The target was a stress-response A/B barrel domain-containing protein from Sphingomonadaceae.

Target sequence: MAVVAALGSSIIAGRAIAAGSGGRKQMVHHVFFWMKTPGRWTDVDKLIAGLETLRAIPEIRELRIGVPADTENRSVVDGSYGVSELMVFDTVEDQRRYQDHPIHKRFVESCGELWDRVVVYDSIDV

Starting nanobody, numbered sequentially rather than by an antibody scheme: EVQLQASGGGLVQPGGSLRLSCAASGIILSDYAVSWYRQAPGKQREVVATISRVDMTFYQDSVEGRFTISRDMAKNTVYLQMNSLKPEDTAVYFCNALNNTYGKKDYWGQGTQVTVSS

Co-folded model of the target and the binder:
């Protein structure tokens, strides 16, 4: 995908994008948690309840909290995580304000011992 | 039409108590995270207390131990019990209801004035 950024040339690639004119492109902050003690559902419940407190943070346009869906097993489907968090922000700066928000700091303090691994995928709309 | 009505403000002496109410129509507040904010003259609005949809609470450090947020589901109302009030609690207080499961739905009540002075 290197080409994209380069060249608003004729077509293809450079079109990334009149990014300036698309100043309303949102970003997705998609987080997957692996629990320190898999199978201890009380920890999963605690993490989900902690994630619910984040809804009050005004920068978050959308928050979806989930667990692995019972879909067809395929080699490209990674269902090994315990809890997922999908957030939408209007800007990268809003995501940074979210991370600094007192409610988020309390969430990390209260729940951070529940997981042993986190993977984050941050993406911007095209 | 959704409406949040904040009430219960007033003038009290230091050490006194007030209970603020945020009553809703047009939505069911238990589906929302509900926050109380305050704004003192010349300052930015700041979150004071929040109750999540699963009834977990957050309090700003300066009010923890003195303020309590709670829900009454039967009355579709959220309360902020404010005890041991100090002059620095003087502000206009606003309630906010927020649900962002499928995009952001964000409602604000009108403010109610709290004044703490001798």
């Amino acid at each position: 995908m290197a080409v994209v950024a380069a060249l608003g040339s004729s077509i293809i690639a450079g079109r990334a994008i009149a990014a300036g004119s698309g100043g309303r492109k949102q970003m997705v902050h998609h987080v997957f948690f692996w629990m320190k003690t898999p199978g201890r559902w009380t920890d999963v419940d605690k993490l989900i309840a902690g994630l619910e407190t984040l809804r009050a943070i005004p920068e978050i346009r959308e928050l979806r909290i989930g667990v692995p869906a019972d879909t067809e097993n395929r080699s490209v489907v990674d269902g090994s995580y315990g809890v997922s968090e999908l957030m939408v922000f209007d800007t990268v700066e809003d995501q940074r304000r979210y991370q600094d928000h007192p409610i988020h700091k309390r969430f990390v303090e209260s729940c951070g011992e529940l997981w042993d691994r986190v993977v984050v995928y941050d993406s911007i709309d095209v | 039409e959704v409406q949040l009505q904040a009430s219960g403000g007033g003038l009290v002496q230091p050490g006194g108590s007030l209970r603020l109410s945020c009553a809703a129509s047009g939505i069911i507040l238990s589906d929302y995270a509900v926050s109380w904010y305050r704004q003192a003259p010349g300052k930015q609005r700041e979150v004071v207390a929040t109750i999540s949809r699963v009834d977990m609470t957050f309090y700003q450090d300066s009010v923890e131990g003195r303020f309590t947020i709670s829900r009454d589901m039967a009355k579709n109302t959220v309360y902020l019990q404010m005890n041991s009030l100090k002059p620095e609690d003087t502000a206009v207080y606003f309630c906010n209801a927020l649900n962002n499961t499928y995009g952001k739905k964000d409602y604000w009540g009108q403010g109610t004035q709290v004044t703490v002075s001798s």

All structures and changes in binding described here were computed, and none was measured.

The first mutant carried tyrosine in place of Arg53 in the binder's CDR2 and histidine in place of Tyr102 in CDR3. In the starting design, which served as the reference, Arg53 formed a salt bridge with target Glu52 and lay against the like-charged Arg55, while Tyr102 rested on target Arg64. Predicted binding after these edits was greatly reduced, and no reliable complex emerged. Losing the salt bridge may have outweighed any relief of repulsion, but the two edits could not be separated.

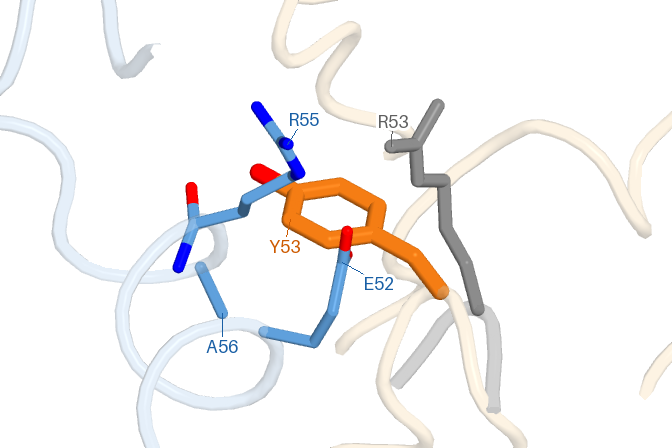
Tyrosine (orange) in place of Arg53 (gray), overlaid on the reference pose, with target Glu52, Arg55 and Ala56 (blue). Here and below, any dashes link polar atoms that lie close in one sampled model; the discussion ignores those that don't recur across predictions.

The next mutant had tyrosine in place of Phe58, a CDR2 residue lying against Pro102 and Ile103 in a target helix. With this edit installed, the nanobody was predicted to be a roughly equivalent binder, and the reference stood. The new ring kept both contacts and also reached target Arg106, so the hydroxyl seemed to fit without offering a clear advantage here.

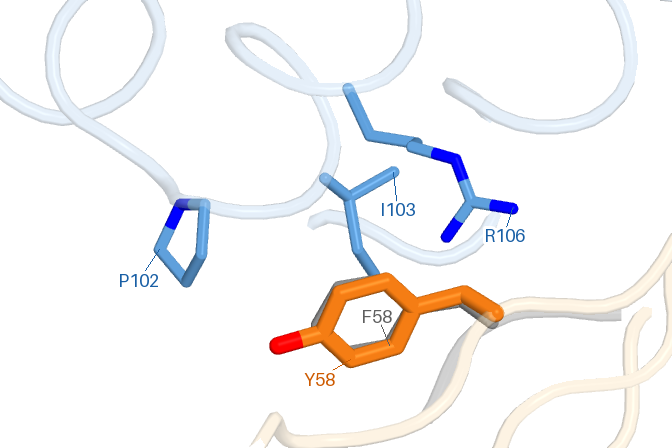
Tyrosine in place of Phe58, with target Pro102, Ile103 and Arg106.

Arginine in place of Ser35 in CDR1 was combined with glutamine in place of Gly103 in CDR3. Ser35 had only grazed target Ala56, as Gly103 had target Arg61 and Glu62. Swapping in the pair was expected to leave a far weaker binder, and the mutant could not be placed with confidence. Both edits put long side chains where small residues had approached the target, so either could have caused crowding.

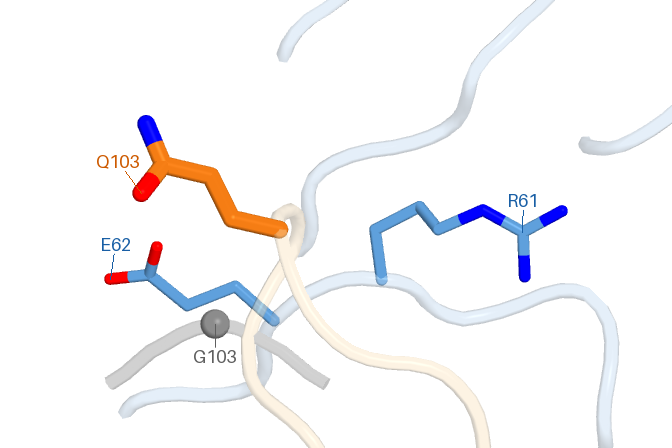
Glutamine in place of Gly103, overlaid on the reference pose, with target Arg61 and Glu62.

Glutamine in place of Gly103 was then tried alone, at the same point of light contact with target Arg61 and Glu62. Computed binding fell sharply, again without a dependable pose. This edit was therefore sufficient for a large loss, which left the effect of the binder's Arg35 unknown. Glycine takes little space and permits unusual backbone angles, and CDR3 may have needed either property to lie along the target strand.

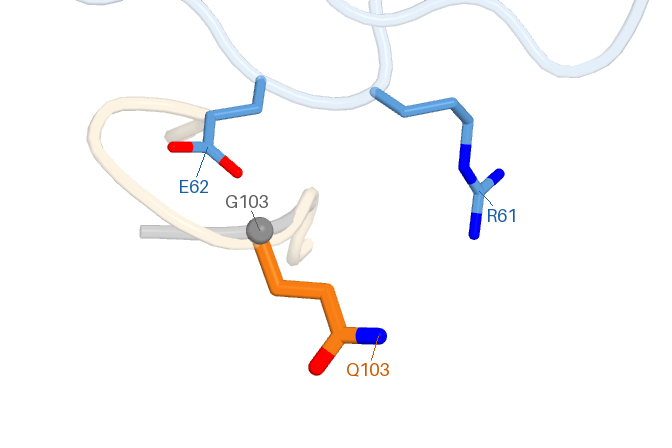
Glutamine in place of Gly103, with target Arg61 and Glu62.

Another mutant put arginine in place of Thr50, which sat in CDR2 against target Ala56. With arginine installed, the nanobody was predicted to be a much inferior binder, and its position on the target was uncertain. An alanine methyl offers nothing to pair with a charge, and a space that suited threonine was probably too tight for so long a side chain.

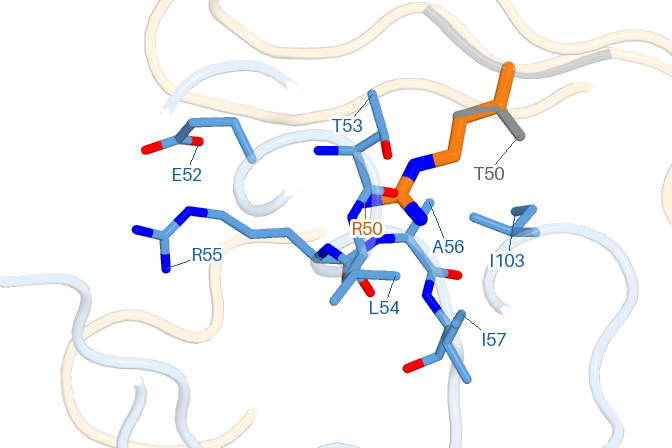
Arginine in place of Thr50, overlaid on the reference pose, with target Glu52 through Ile57 and Ile103.

Tyrosine in place of Lys104 came together with serine in place of Asp106, both in CDR3. Lys104 had hydrogen-bonded to the backbone of target Pro58 and shared a backbone hydrogen bond with target Arg61, lying against that residue despite their like charges. Asp106 had no lasting contact with the target. Swapping in these residues gave a stronger predicted binder, and the mutant became the reference. Tyr104 kept the bond to Pro58, hydrogen-bonded to Arg61, and settled against target Pro58, Ile60 and Arg61, while Ser106 remained unengaged. A neutral ring plausibly removed repulsion and covered more surface, although a contribution from the serine could not be excluded.

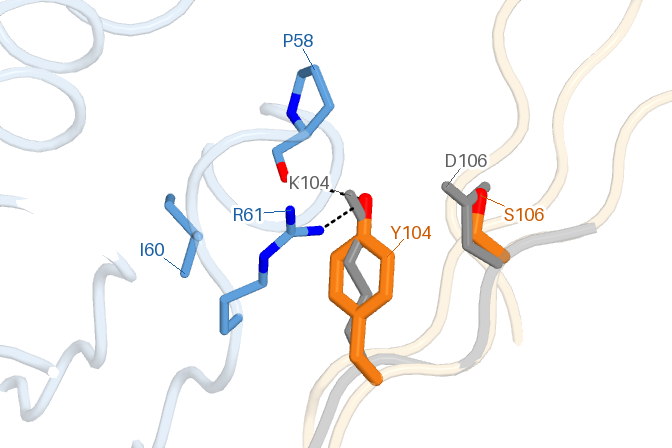
Tyrosine in place of Lys104 and serine in place of Asp106, with target Pro58, Ile60 and Arg61.

Methionine in place of Tyr104 next exchanged the ring that met target Pro58, Ile60 and Arg61 for a flexible chain. Modelled binding after this edit was greatly reduced, and the tyrosine stayed. Met104 still touched Pro58 and Arg61 and made a backbone hydrogen bond with the latter, but it lost the bond to Pro58 and the contact with Ile60. A new backbone hydrogen bond from binder Gly103 to target Glu62 did not compensate. The site apparently rewarded tyrosine's shape and hydrogen bonding beyond its mere lack of charge.

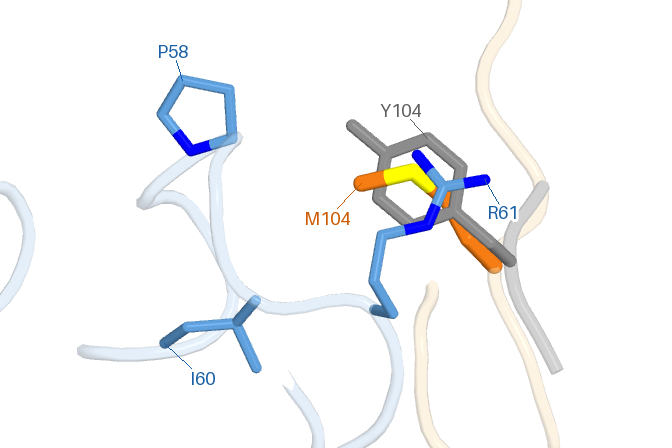
Methionine in place of Tyr104, with target Pro58, Ile60 and Arg61.

Tyrosine in place of Phe58 returned, now in a binder carrying Tyr104 and Ser106, where the phenylalanine already touched target Arg106 as well as Pro102 and Ile103. With tyrosine installed, the mutant was predicted to be a superior binder and became the reference. Tyr58 touched the same residues, so the contacts did not explain the gain. A hydroxyl might suit the polar surroundings of an arginine, but since the same edit had earlier been neutral, any benefit seemed to depend on the rest of the binder.

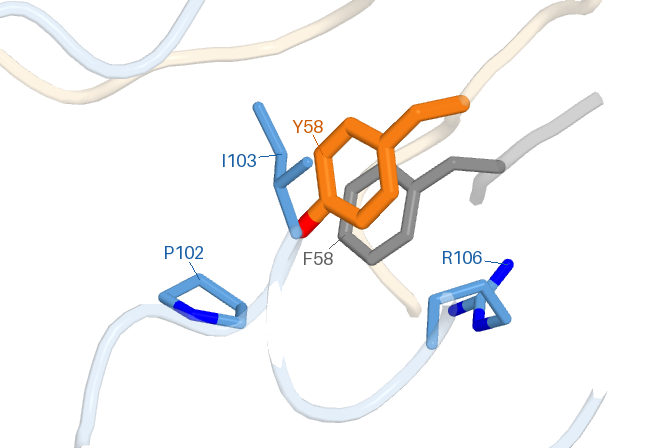
Tyrosine in place of Phe58, beside target Pro102, Ile103 and Arg106.

The following mutant had phenylalanine in place of Leu98, a CDR3 residue in contact with target Ala56. Swapping in the ring was expected to weaken binding severely, and no convincing complex was found. Binder Ala33 and Thr50 also gathered around that alanine, which suggested a close fit with little room for a larger, more rigid group, even a hydrophobic one.

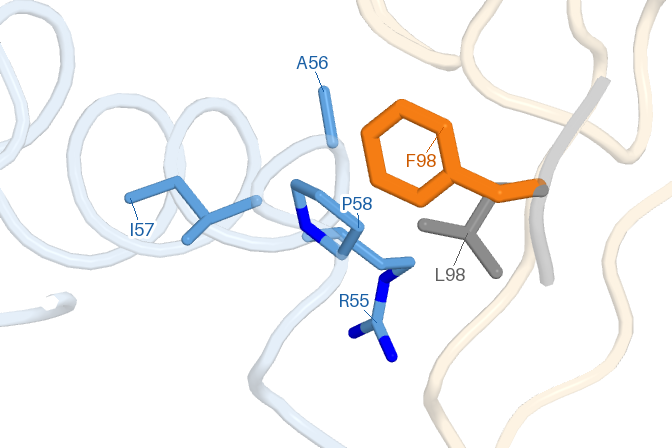
Phenylalanine in place of Leu98, overlaid on the reference pose, with target Arg55, Ala56, Ile57 and Pro58.

Glycine in place of Ala33 was paired with threonine in place of Tyr58. Ala33, in CDR1, had rested against target Arg55 and Ala56, and Tyr58 against target Pro102, Ile103 and Arg106. Predicted binding dropped steeply, and the mutant had no well-defined pose. Each edit removed packing surface, and glycine may also have loosened CDR1, but their shares of the loss were unknown.

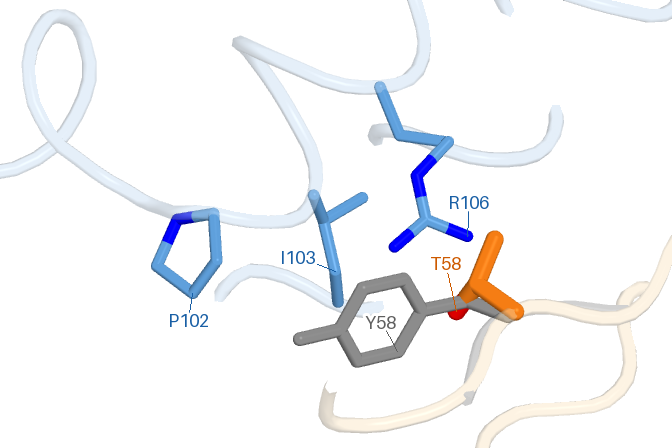
Threonine in place of Tyr58, overlaid on the reference pose, with target Pro102, Ile103 and Arg106.

Asparagine in place of Tyr102 altered the CDR3 residue that lay against target Arg64. With asparagine installed, the nanobody was computed to be a far poorer binder, with no trustworthy placement. An aromatic face can pack along arginine and attract its positive charge, an interaction that a short amide probably could not replace.

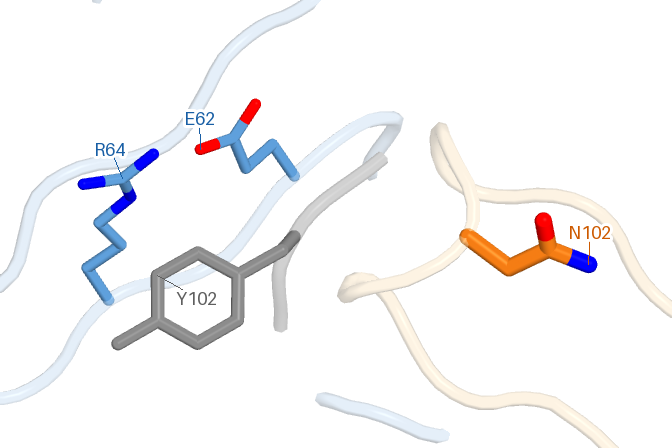
Asparagine in place of Tyr102, overlaid on the reference pose, with target Glu62 and Arg64.

A further mutant joined tryptophan in place of Tyr59 with glutamate in place of Tyr102. Tyr59, in CDR2, had made a backbone hydrogen bond to target Arg106, while Tyr102 met target Arg64. Swapping in both left a much weaker predicted binder whose contacts could not be assigned. Although glutamate could in principle pair with Arg64, the result was consistent with a need for the ring at binder position 102. The bulk of tryptophan may also have contributed.

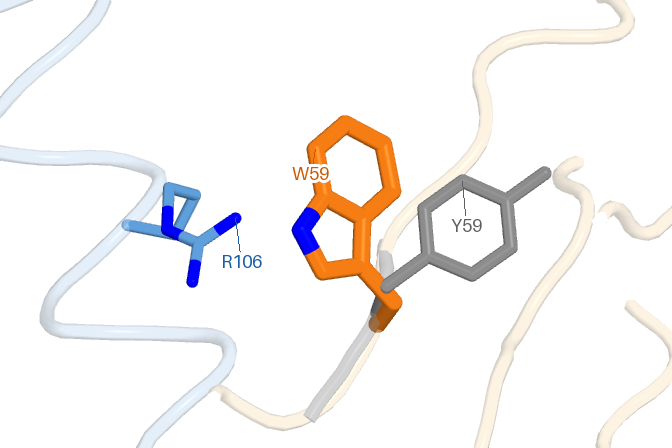
Tryptophan in place of Tyr59, overlaid on the reference pose, with target Arg106.

Serine in place of Tyr58 changed the binder side chain facing target Pro102, Ile103 and Arg106. Binding after this edit was predicted to be reduced, and the reference was retained. Ser58 merely brushed Ile103 and Arg106 and no longer reached Pro102. A hydroxyl alone thus seemed insufficient without a ring to span this patch of helix.

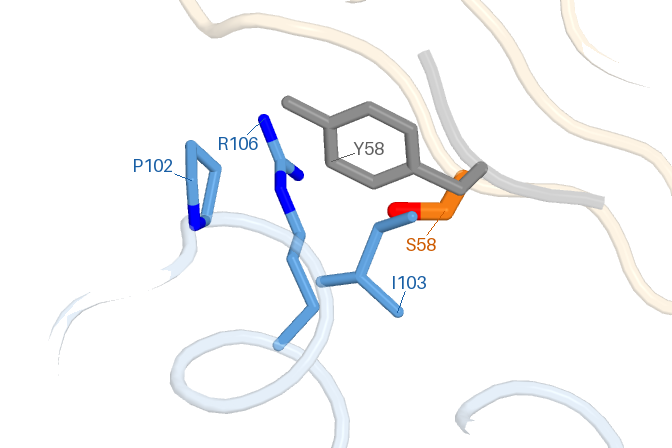
Serine in place of Tyr58, with target Pro102, Ile103 and Arg106.

Next came leucine in place of Met56, a CDR2 residue that lay over target Ala49 and Thr53. With leucine installed, the mutant was expected to bind about equally well, and the edit was not carried forward. Leu56 met the same partners, suggesting that either hydrophobic side chain could cover these neighbouring turns of helix.

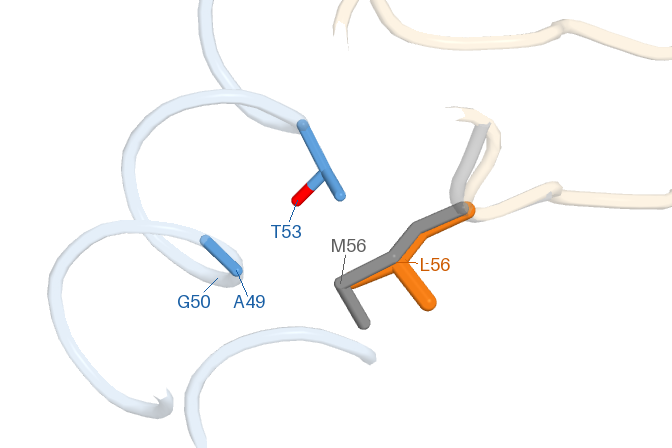
Leucine in place of Met56, with target Ala49, Gly50 and Thr53.

Phenylalanine in place of Tyr58 and lysine in place of Tyr104 restored two of the binder's starting residues while keeping Ser106. In the reference, Tyr58 touched target Pro102, Ile103 and Arg106, and Tyr104 met target Pro58, Ile60 and Arg61. Swapping the original residues back gave a weaker predicted binder, so both tyrosines stayed. Phe58 kept the same partners, whereas Lys104 held the hydrogen bond to Pro58 and regained the backbone bond with Arg61 but no longer lay against Pro58 or Ile60. That lost packing may have mattered, although the comparison supported the tyrosines only as a pair.

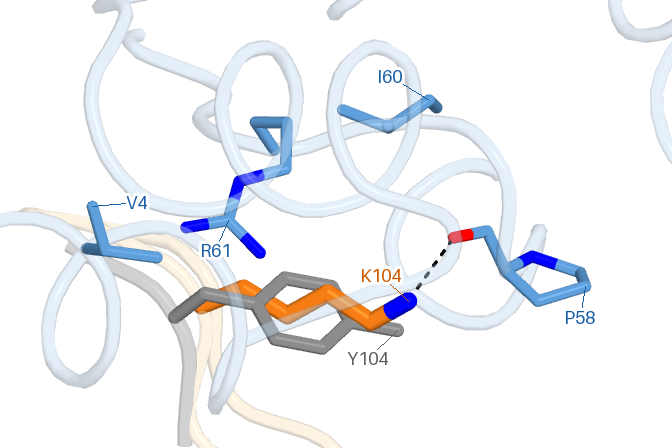
Lysine in place of Tyr104, with target Val4, Pro58, Ile60 and Arg61.

Isoleucine in place of Ala33 was tried with valine in place of Tyr107. Ala33 adjoined target Arg55 and Ala56, while Tyr107 in CDR3 had no persistent partner on the target. Computed binding after these edits was far lower, and the binding geometry was unresolved. Crowding by the branched isoleucine was a plausible cause, but removing Tyr107 could also have disturbed the shape of CDR3.

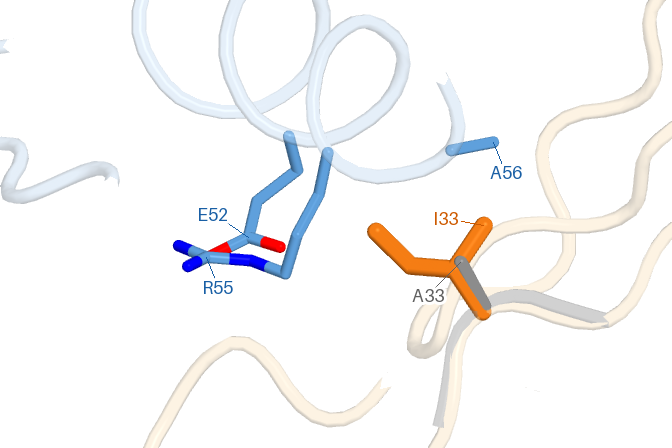
Isoleucine in place of Ala33, overlaid on the reference pose, with target Glu52, Arg55 and Ala56.

Leucine in place of Val54 lengthened a CDR2 side chain that touched target Ala49 and Glu52. With leucine installed, the mutant was predicted to be a better binder and became the reference. Leu54 kept both partners, while binder Ser52 gained contact with target Glu52 and binder Asn100 ceased to pack against target Arg55. The longer side chain may have seated CDR2 more snugly on the helix.

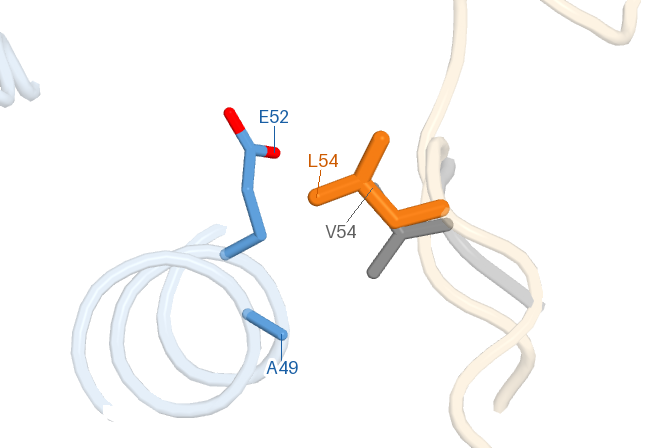
Leucine in place of Val54, with target Ala49 and Glu52.

Phenylalanine in place of Thr101 changed a CDR3 residue that hydrogen-bonded to target Arg55 and made a backbone hydrogen bond to target Arg64. Swapping in phenylalanine was expected to leave a far weaker binder, and the reference stood. The nanobody shifted on the target, Phe101 only skimmed target Arg55, Glu62, Leu63 and Arg64, and binder Arg53 lost its packing against Arg55. The ring could not supply threonine's hydroxyl, and its bulk probably displaced the loop.

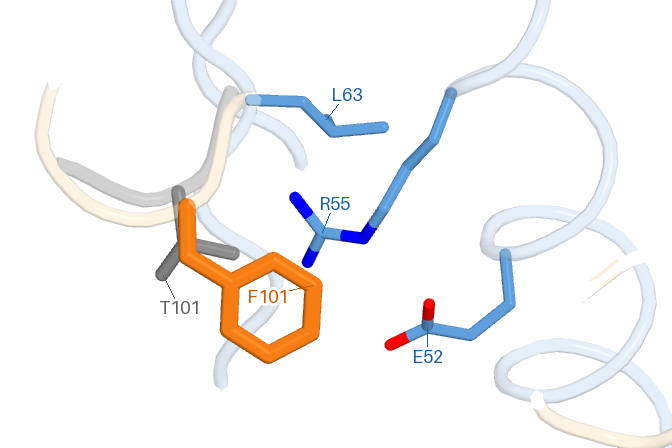
Phenylalanine in place of Thr101, with target Glu52, Arg55 and Leu63.

The best design overall carried leucine in place of Val54, tyrosine in place of Phe58, tyrosine in place of Lys104 and serine in place of Asp106. It was predicted to bind far better than the starting nanobody, and its interface was modelled with confidence.

Final sequence: EVQLQASGGGLVQPGGSLRLSCAASGIILSDYAVSWYRQAPGKQREVVATISRLDMTYYQDSVEGRFTISRDMAKNTVYLQMNSLKPEDTAVYFCNALNNTYGYKSYWGQGTQVTVSS

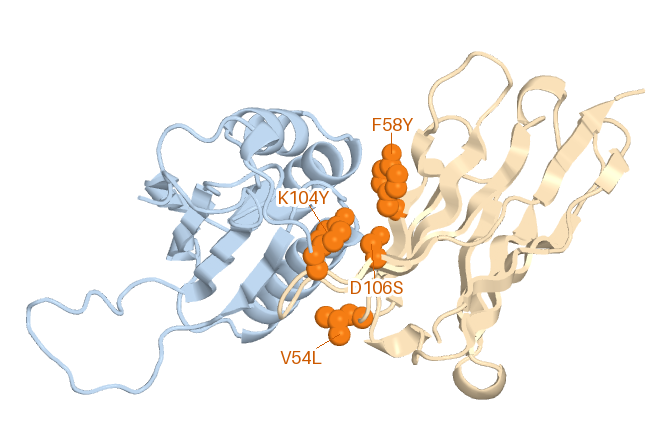
The whole final complex, with the target pale blue, the binder pale orange and the side chains that differ from the start as orange spheres.

Taken together, the predictions favored aromatic side chains beside three of the target's arginines. These were binder Tyr104 against target Pro58, Ile60 and Arg61, binder Tyr102 against target Arg64, and a ring at binder position 58, preferably tyrosine in the later background, against target Pro102, Ile103 and Arg106. Along the target helix bearing Ala49 and Thr53, they favored leucine at binder position 54 and accepted methionine or leucine at 56. The best design also kept the salt bridge from Arg53 to target Glu52 and the hydrogen bonds from Asn100 to target Arg55, Ile60 and Leu63, although neither binder residue was edited alone.

Elsewhere the predictions favored a close fit, with binder Ala33, Thr50 and Leu98 around target Ala56, a small hydrogen-bonding threonine at binder position 101, and glycine at 103. The edits to avoid were bulkier side chains at binder positions 50, 98, 101 and 103, and removal of the ring at 58, 102 or 104.